Substitutions in an antibody Fv against a fungal thioesterase domain-containing protein

The target was a thioesterase domain-containing protein from sordariomyceta, possibly a single domain of it: MYQHLNNSIYNFLYDSVVNTYLIEHCSLSPAGSEQHGVVVHSHSDYFASISFPAVAELALRVNKLGKSSVTYEIALFEKGVDQVRAVAEFVHVFVERSTGRPTASGMTDEMRRGLEQIQVVKARENKL

The starting Fv, numbered sequentially along each chain: VH: QVQLQQSGPGLVKPSGTLSLTCAVSGAPNSALTLYSWVRQSPGRGLEWIGGIVGNFPTKYSPSLKSRVTMSVDQPKNQFSLHLTSVTAADTAVYYCAREDDSGEYWGQGTLVTVSS VL: DIQLTQSPSSLSVSVGDRVTITCRASQAISKFLAWYQQKPGKAPKLLLYAVSNLASGVPSRFSGSGSGTDFTLTISSLQPEDFATYYCQHDGGLQFFGGGTKVEIK

Computed backbone of the complex, before any changes:
Amino acid sequence: MYQHLNNSIYNFLYDSVVNTYLIEHCSLSPAGSEQHGVVVHSHSDYFASISFPAVAELALRVNKLGKSSVTYEIALFEKGVDQVRAVAEFVHVFVERSTGRPTASGMTDEMRRGLEQIQVVKARENKL
Amino acid sequence: QVQLQQSGPGLVKPSGTLSLTCAVSGAPNSALTLYSWVRQSPGRGLEWIGGIVGNFPTKYSPSLKSRVTMSVDQPKNQFSLHLTSVTAADTAVYYCAREDDSGEYWGQGTLVTVSS
Amino acid sequence: DIQLTQSPSSLSVSVGDRVTITCRASQAISKFLAWYQQKPGKAPKLLLYAVSNLASGVPSRFSGSGSGTDFTLTISSLQPEDFATYYCQHDGGLQFFGGGTKVEIK
């Protein structure tokens, strides 16, 4: 029982770190960008709790980058502790704001360039 | 047994500030807890106001974010809601809620009336 | 912002009836959909999360289905304690509730 984060806490944390990255590194305008991400899949594994007054930290990477989709991996750590506390996978599909459908031309160049900076490449380990 | 006890004035003047506090007992003091406020007005159903998880930035409902502030007092195991510039449209029953790995818990509700 | 439209807004039903309530999202929300039950004067109670998972202590007569934009709550055989208002909720970090469905005794 106490070894599981609830879905709401996961959704809160992952929404925060992913959207912060998209705004700061992918030129996303929350209200103005033609394309925005829609979550189509998530999965989470929880390994250990974090007790007050410890500080929680999140790490983000991209495991797979498609034409209109991105698969994120998000890891939860306690500050100062190397062992991961939880790992989650999130899949976004980028859609046109006007239609709600996946974009025919894929994500924008700005979006792709920003996401590639944290993408896992074969035989190379990203920060996580 | 986890319990959430709400306190705060039930009557607020228009243009004033609505202030409520939720005290938590019987729960461990976890670094990862979702603290939420939700309100319910007659005929409008449930409306999420905002939430706080640990040390991460607070999230607010887009419709309220210009007027709302939430905070957590971890040592006292309390969390608070402040809503400024209130009107009759803010008359509602206000609920606090807490979620952790053991479950989801709600306060008893506080009817706040904004009276001109 | 995501809007959740529930239908119907109310039902008049009898004990033993099968009850179906729908929730439609203004955009695809995958399986990030929960159902809450609320009785008069009480706080909401979680029934189902992630579309179809029963919360602790919730009877198996409650079930949920759907994905994307269209979701359904079903009560297979209504019991006297099931007369309440039911809300769908999307939680993708920001939370949104449907307008509610009142289930009343016929």

All structures and outcomes here were computed, so better or worse binding means a prediction and never a measurement.

1. For the light Y49L mutant, predicted affinity stayed level with the parent sequence, which at this point was the starting Fv. The framework tyrosine had rested against target N7, whereas the shorter leucine found no stable partner. That loop contact apparently contributed little, and the tyrosine was retained.

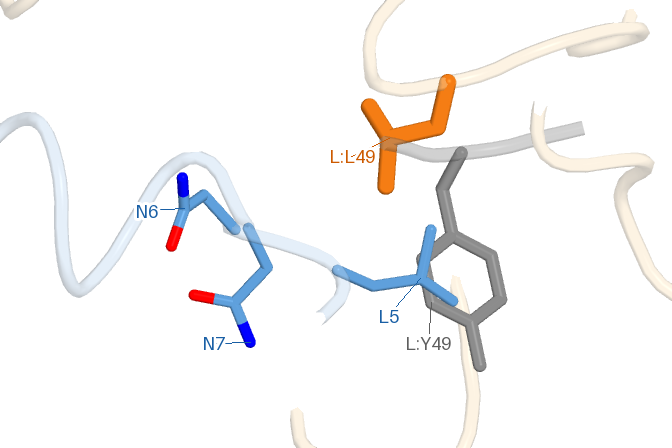
Light Y49L beside target L5, N6 and N7, with the old side chain in gray, the new one in orange and target residues in blue. Throughout, dashed lines are the polar contacts of just the one model drawn; the text goes by what most predictions agree on, which may be fewer bonds.

2. Following heavy K59N/light D91Y, predicted affinity decreased sharply. In CDR-H2, asparagine still touched target F12 but lost the lysine's salt bridge to target D15 and hydrogen bond to target S16. In CDR-L3, tyrosine lay against target N7 and S8 and kept the backbone bond to target N11, but lost the aspartate's hydrogen bond to target S8. Either polar loss could have been costly.

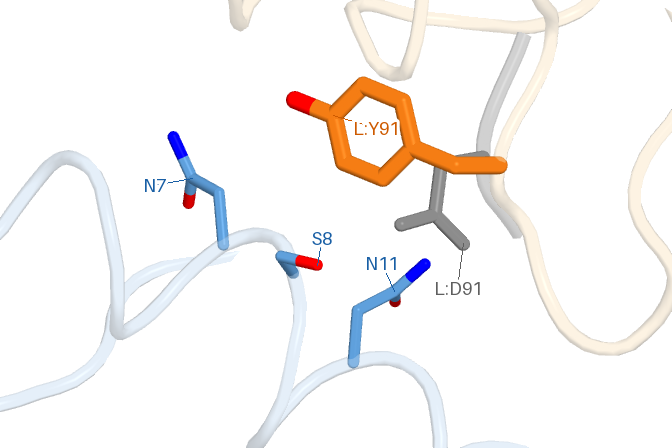
Light D91Y with target N7, S8 and N11.

3. With heavy N29D/V53S, recognition was expected to continue essentially unaltered. The CDR-H1 aspartate stayed against target F52, although the backbone hydrogen bond to it disappeared. The CDR-H2 serine kept target F12 but lost the valine's hydrophobic contact with target L13. New contacts, from heavy F56 to target S16 and heavy E99 to target S8 and I9, may have compensated. Neither substitution was kept.

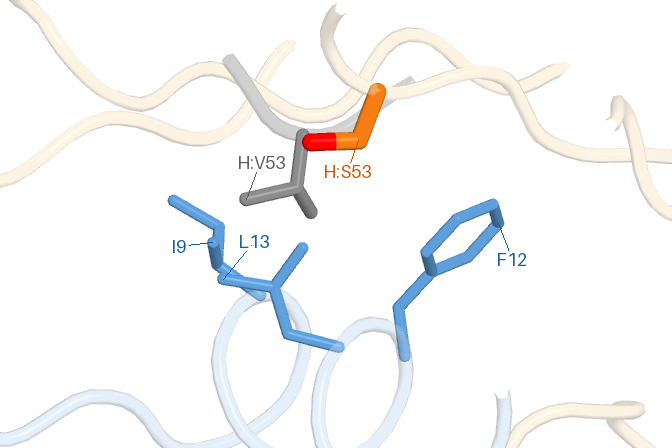
Heavy V53S with target I9, F12 and L13.

4. The short version for heavy P57R was a prediction of worse binding. This CDR-H2 proline only grazed target F12, while arginine lay against both F12 and S16 on the target helix. The added contact did not explain the decline. Proline restricts the backbone, so its value may have been in shaping the loop between heavy F56 and K59.

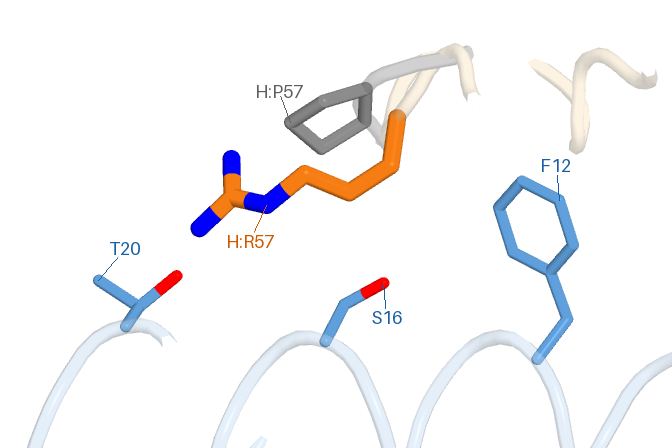
Heavy P57R with target F12, S16 and T20.

5. The predicted effect of heavy S30R/G51A on binding was neutral. The CDR-H1 serine had skimmed target I50, S51 and F52, and arginine brushed only F52. In CDR-H2, the new alanine methyl settled against target F12, but heavy L34 lost that same ring, and heavy A31 lost target S51. Contacts seemed to be traded without net gain, and the parent sequence stood.

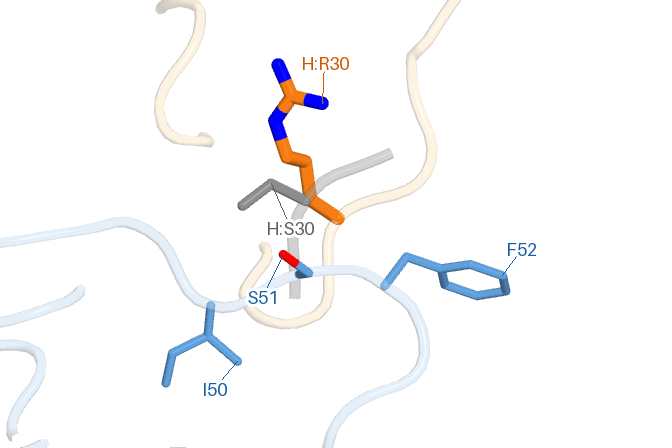
Heavy S30R with target I50, S51 and F52.

6. For the heavy K59Y/light G92P mutant, predicted affinity fell steeply. The complex could not be modelled reliably, so the new contacts were unknown. Tyrosine could not supply the charge that had paired with target D15, and proline would constrain CDR-L3 where glycine had passed lightly over target N11 and D15. Both mutants lacking heavy K59 fared badly, though each carried a second substitution.

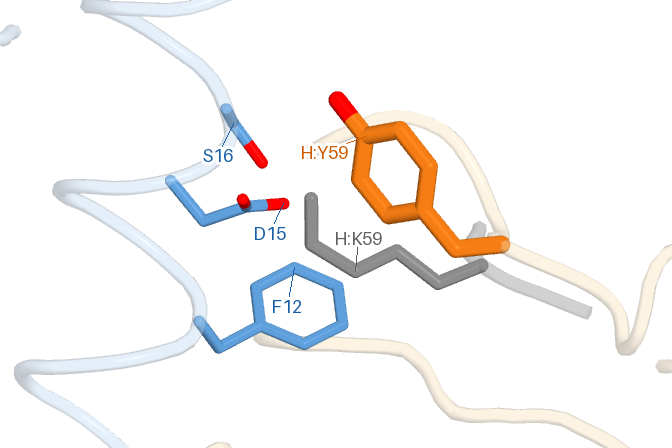
Heavy K59Y near target F12, D15 and S16, with the mutant superimposed on the parent's pose.

7. Following heavy D101E/light G93V, computed affinity decreased. The longer CDR-H3 acid remained peripheral, exchanging faint contacts with target H4 and N6 for equally faint ones with target Y2, H4 and S49. In CDR-L3, valine pressed on target N11 and D15, which glycine had hardly reached. Heavy E99 lost its hydrogen bond to target S8, and heavy L34 lost target S8 and F12, suggesting a disturbed grip on the helix.

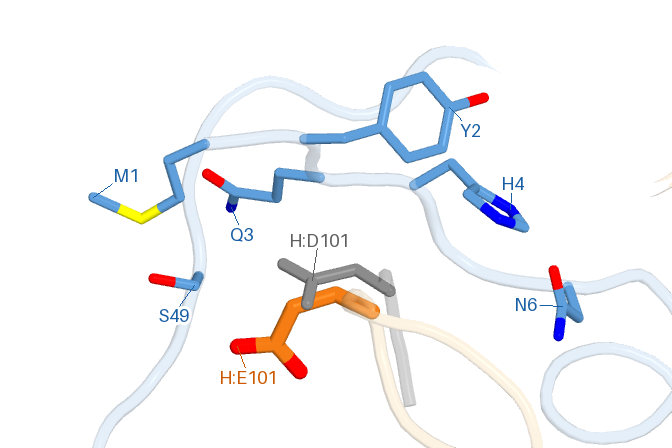
Heavy D101E with target Y2, H4, N6 and S49.

8. With heavy S102K, recognition was predicted to remain about the same. Neither serine nor lysine at this CDR-H3 position made a persistent contact with the target, so the added length and charge presumably faced solvent. The serine stayed.

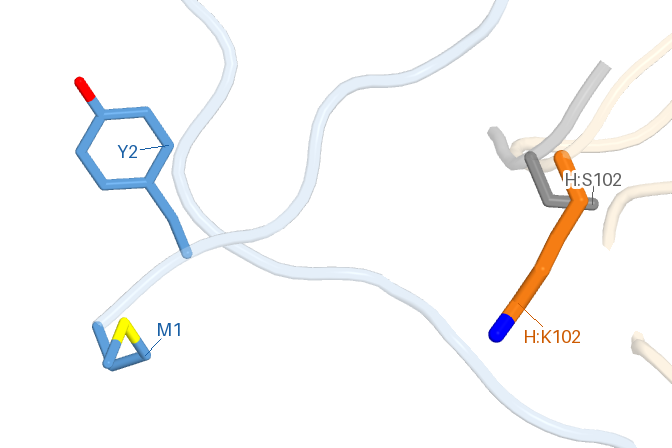
Heavy S102K with target M1 and Y2.

9. For light G93N, the short version was that weaker binding was predicted. Asparagine leaned on target D15, where glycine had only skirted target N11, F12 and D15. Heavy K59 gained a hydrogen bond to the target F12 backbone, but light D91 no longer fitted against target S8. This single substitution suggested that CDR-L3 needed glycine's small size or backbone freedom here.

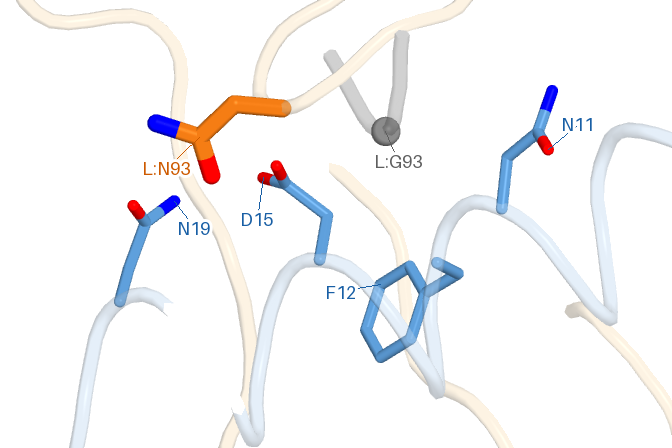
Light G93N with target N11, F12, D15 and N19.

10. The modelled effect of heavy I52L/F56H on binding was neutral. Both substitutions lay in CDR-H2, where leucine, like isoleucine, scarcely reached target F12. Phenylalanine had covered a hydrophobic patch of target L13, A56 and L58. Histidine kept target L13, gave up L58 and hydrogen-bonded to the backbone of target A56. That bond, with new contacts such as heavy V53 to target I9, may have offset the lost packing. The pair was not carried forward.

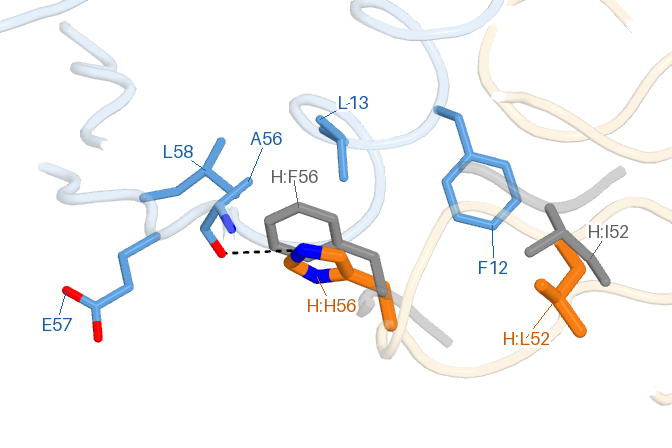
Heavy F56H and I52L with target F12, L13, A56 and L58.

11. For the heavy S30A mutant, predicted affinity rose, and it became the parent sequence. Serine had loosely bordered target I50, S51 and F52, and alanine just brushed F52. Heavy A31 lost target S51, while light Y49 gained target N6. These small shifts did not account for the gain. Shedding the hydroxyl was evidently no guarantee, since arginine here, alongside heavy G51A, had brought no predicted benefit.

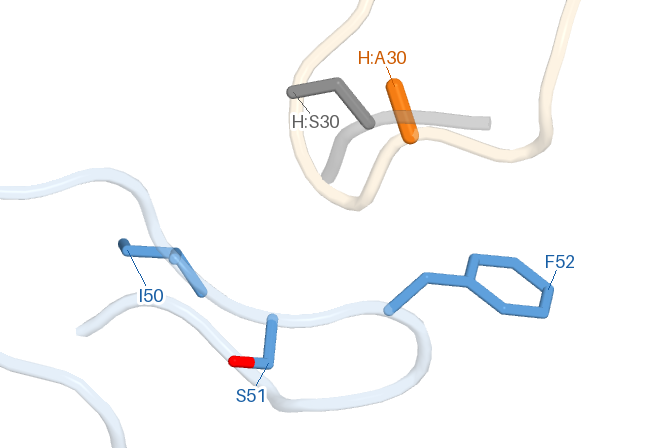
Heavy S30A with target I50, S51 and F52.

12. Following heavy P57I, predicted affinity dropped far below that of the new parent sequence. Like arginine before it, isoleucine made firmer contact than proline, lying on target F12 and S16. Heavy L32 gained target Y10, but heavy F56 lost target L58. With a charged and a hydrophobic replacement both unfavorable, the likeliest inference was that proline held CDR-H2 in a useful shape.

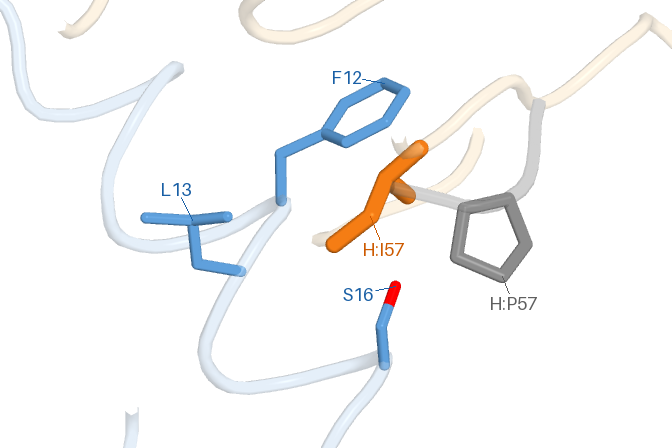
Heavy P57I with target F12, L13 and S16.

13. With heavy N29M/E99T, recognition was expected to deteriorate markedly. Methionine in CDR-H1 hardly met target F52, against which asparagine had sat firmly. Threonine in CDR-H3 touched target N6 and I9 but lost the glutamate's hydrogen bond to target S8. Heavy A31 also lost target I50, and heavy L32 lost target L13. Both loops seemed to loosen, and the cost could not be assigned to either substitution alone.

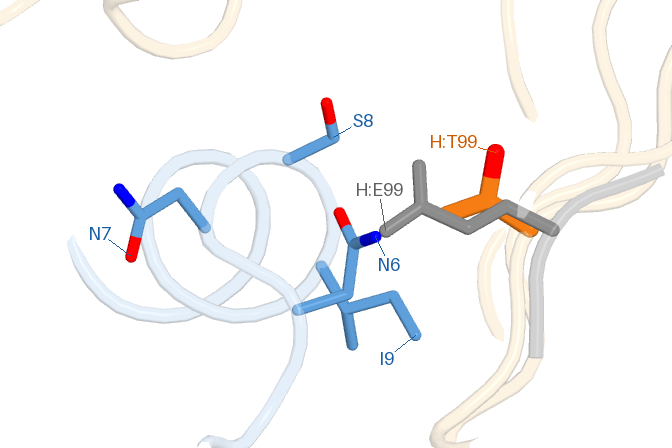
Heavy E99T with target N6, N7, S8 and I9.

14. In short, light S30A/F32L was predicted to bind better, and it became the parent sequence. In CDR-L1, alanine gave up the serine's hydrogen bonds to target S42 but kept the backbone pairing with target V39 and fitted against target V39, H41 and S42. Leucine retained target S42 and F90 while releasing the phenylalanine's contacts with target N11 and V39. Light Y49 gained a hydrogen bond to the target L5 backbone. The smaller pair may have seated the loop more comfortably on the strand, though their contributions were not separated.

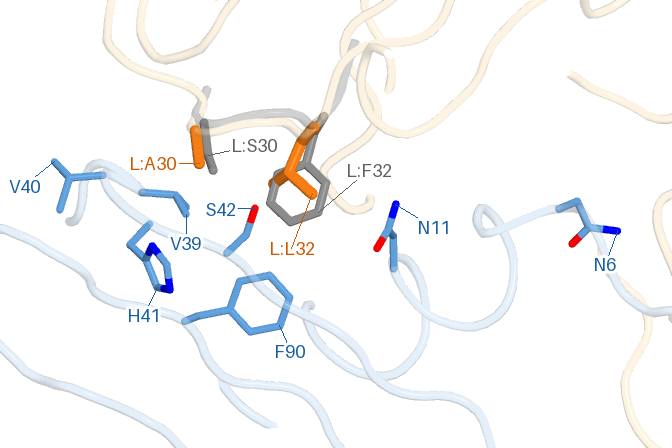
Light S30A and F32L with target N11, V39, H41, S42 and F90.

15. The predicted effect of light G93D on binding was detrimental. Replacing the lightly contacting glycine put a carboxylate against target D15, and heavy K59 no longer nestled against that residue. New hydrogen bonds from heavy K59 to the target F12 backbone and heavy D101 to target S49 did not make up for it. Charge repulsion probably contributed, but uncharged valine and asparagine had also featured in poorer mutants, pointing to a broader need for glycine.

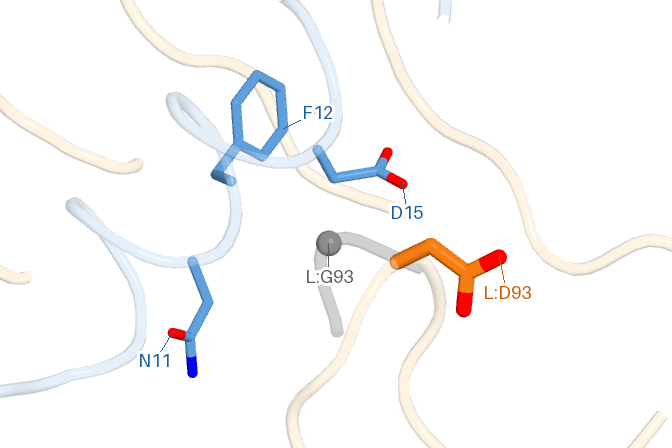
Light G93D with target N11, F12 and D15.

16. For the heavy A31P/light A30P mutant, predicted affinity fell a long way. In CDR-H1, proline extended the alanine's contact with target I50 to S51 and F52. In CDR-L1, proline, which has no amide hydrogen to donate, lost the backbone bond to target V39 and the contact with target S42. Light L32 also lost target S42 and F90. Disrupted strand pairing was a plausible cause, although the heavy substitution could not be excluded.

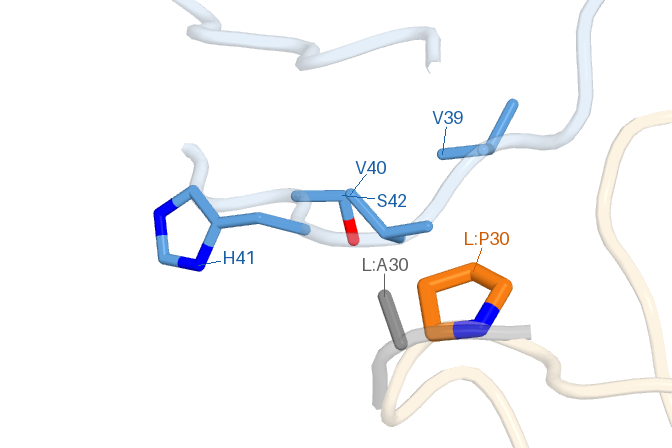
Light A30P with target V39, V40, H41 and S42.

The best design was mutant 14, carrying heavy S30A and light S30A/F32L. Its interface was modelled with confidence, and it was predicted to bind far better than the starting Fv: VH: QVQLQQSGPGLVKPSGTLSLTCAVSGAPNAALTLYSWVRQSPGRGLEWIGGIVGNFPTKYSPSLKSRVTMSVDQPKNQFSLHLTSVTAADTAVYYCAREDDSGEYWGQGTLVTVSS VL: DIQLTQSPSSLSVSVGDRVTITCRASQAIAKLLAWYQQKPGKAPKLLLYAVSNLASGVPSRFSGSGSGTDFTLTISSLQPEDFATYYCQHDGGLQFFGGGTKVEIK

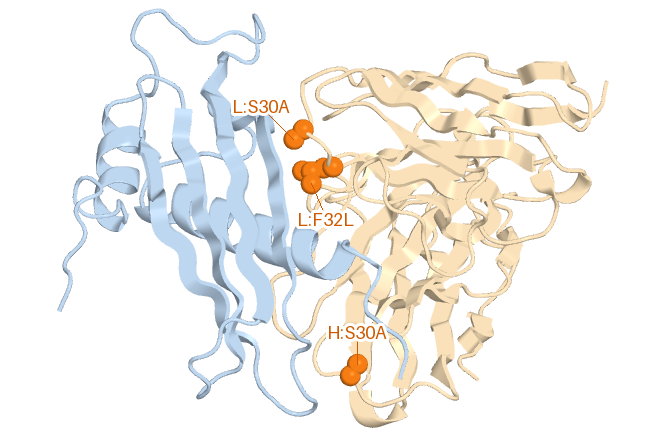
The final complex, with the target in pale blue, the binder in pale orange and side chains that differ from the start as orange spheres.

The predictions favored a binder that held the target's S8 to S16 helix with polar anchors around a hydrophobic center. Acidic side chains at heavy E99 and light D91 hydrogen-bonded to target S8, and the long, basic heavy K59 engaged target D15 and S16. Every mutant replacing one of these did much worse, although always with a second substitution present. Heavy L32, L34, V53 and F56 covered target I9, F12, L13, A56 and L58, with serine at heavy 53 and histidine at heavy 56 tolerated in the pairs tried.

At the edges, the predictions favored modest side chains: alanine at heavy 30 beside target F52, and alanine at light 30 together with leucine at light 32 along target V39 to S42, with the backbone pairing intact. They argued against replacing heavy P57 or light G93, placing an acid beside target D15, or introducing proline into the contacting loops at the positions tried, even when a new side chain touched more of the target.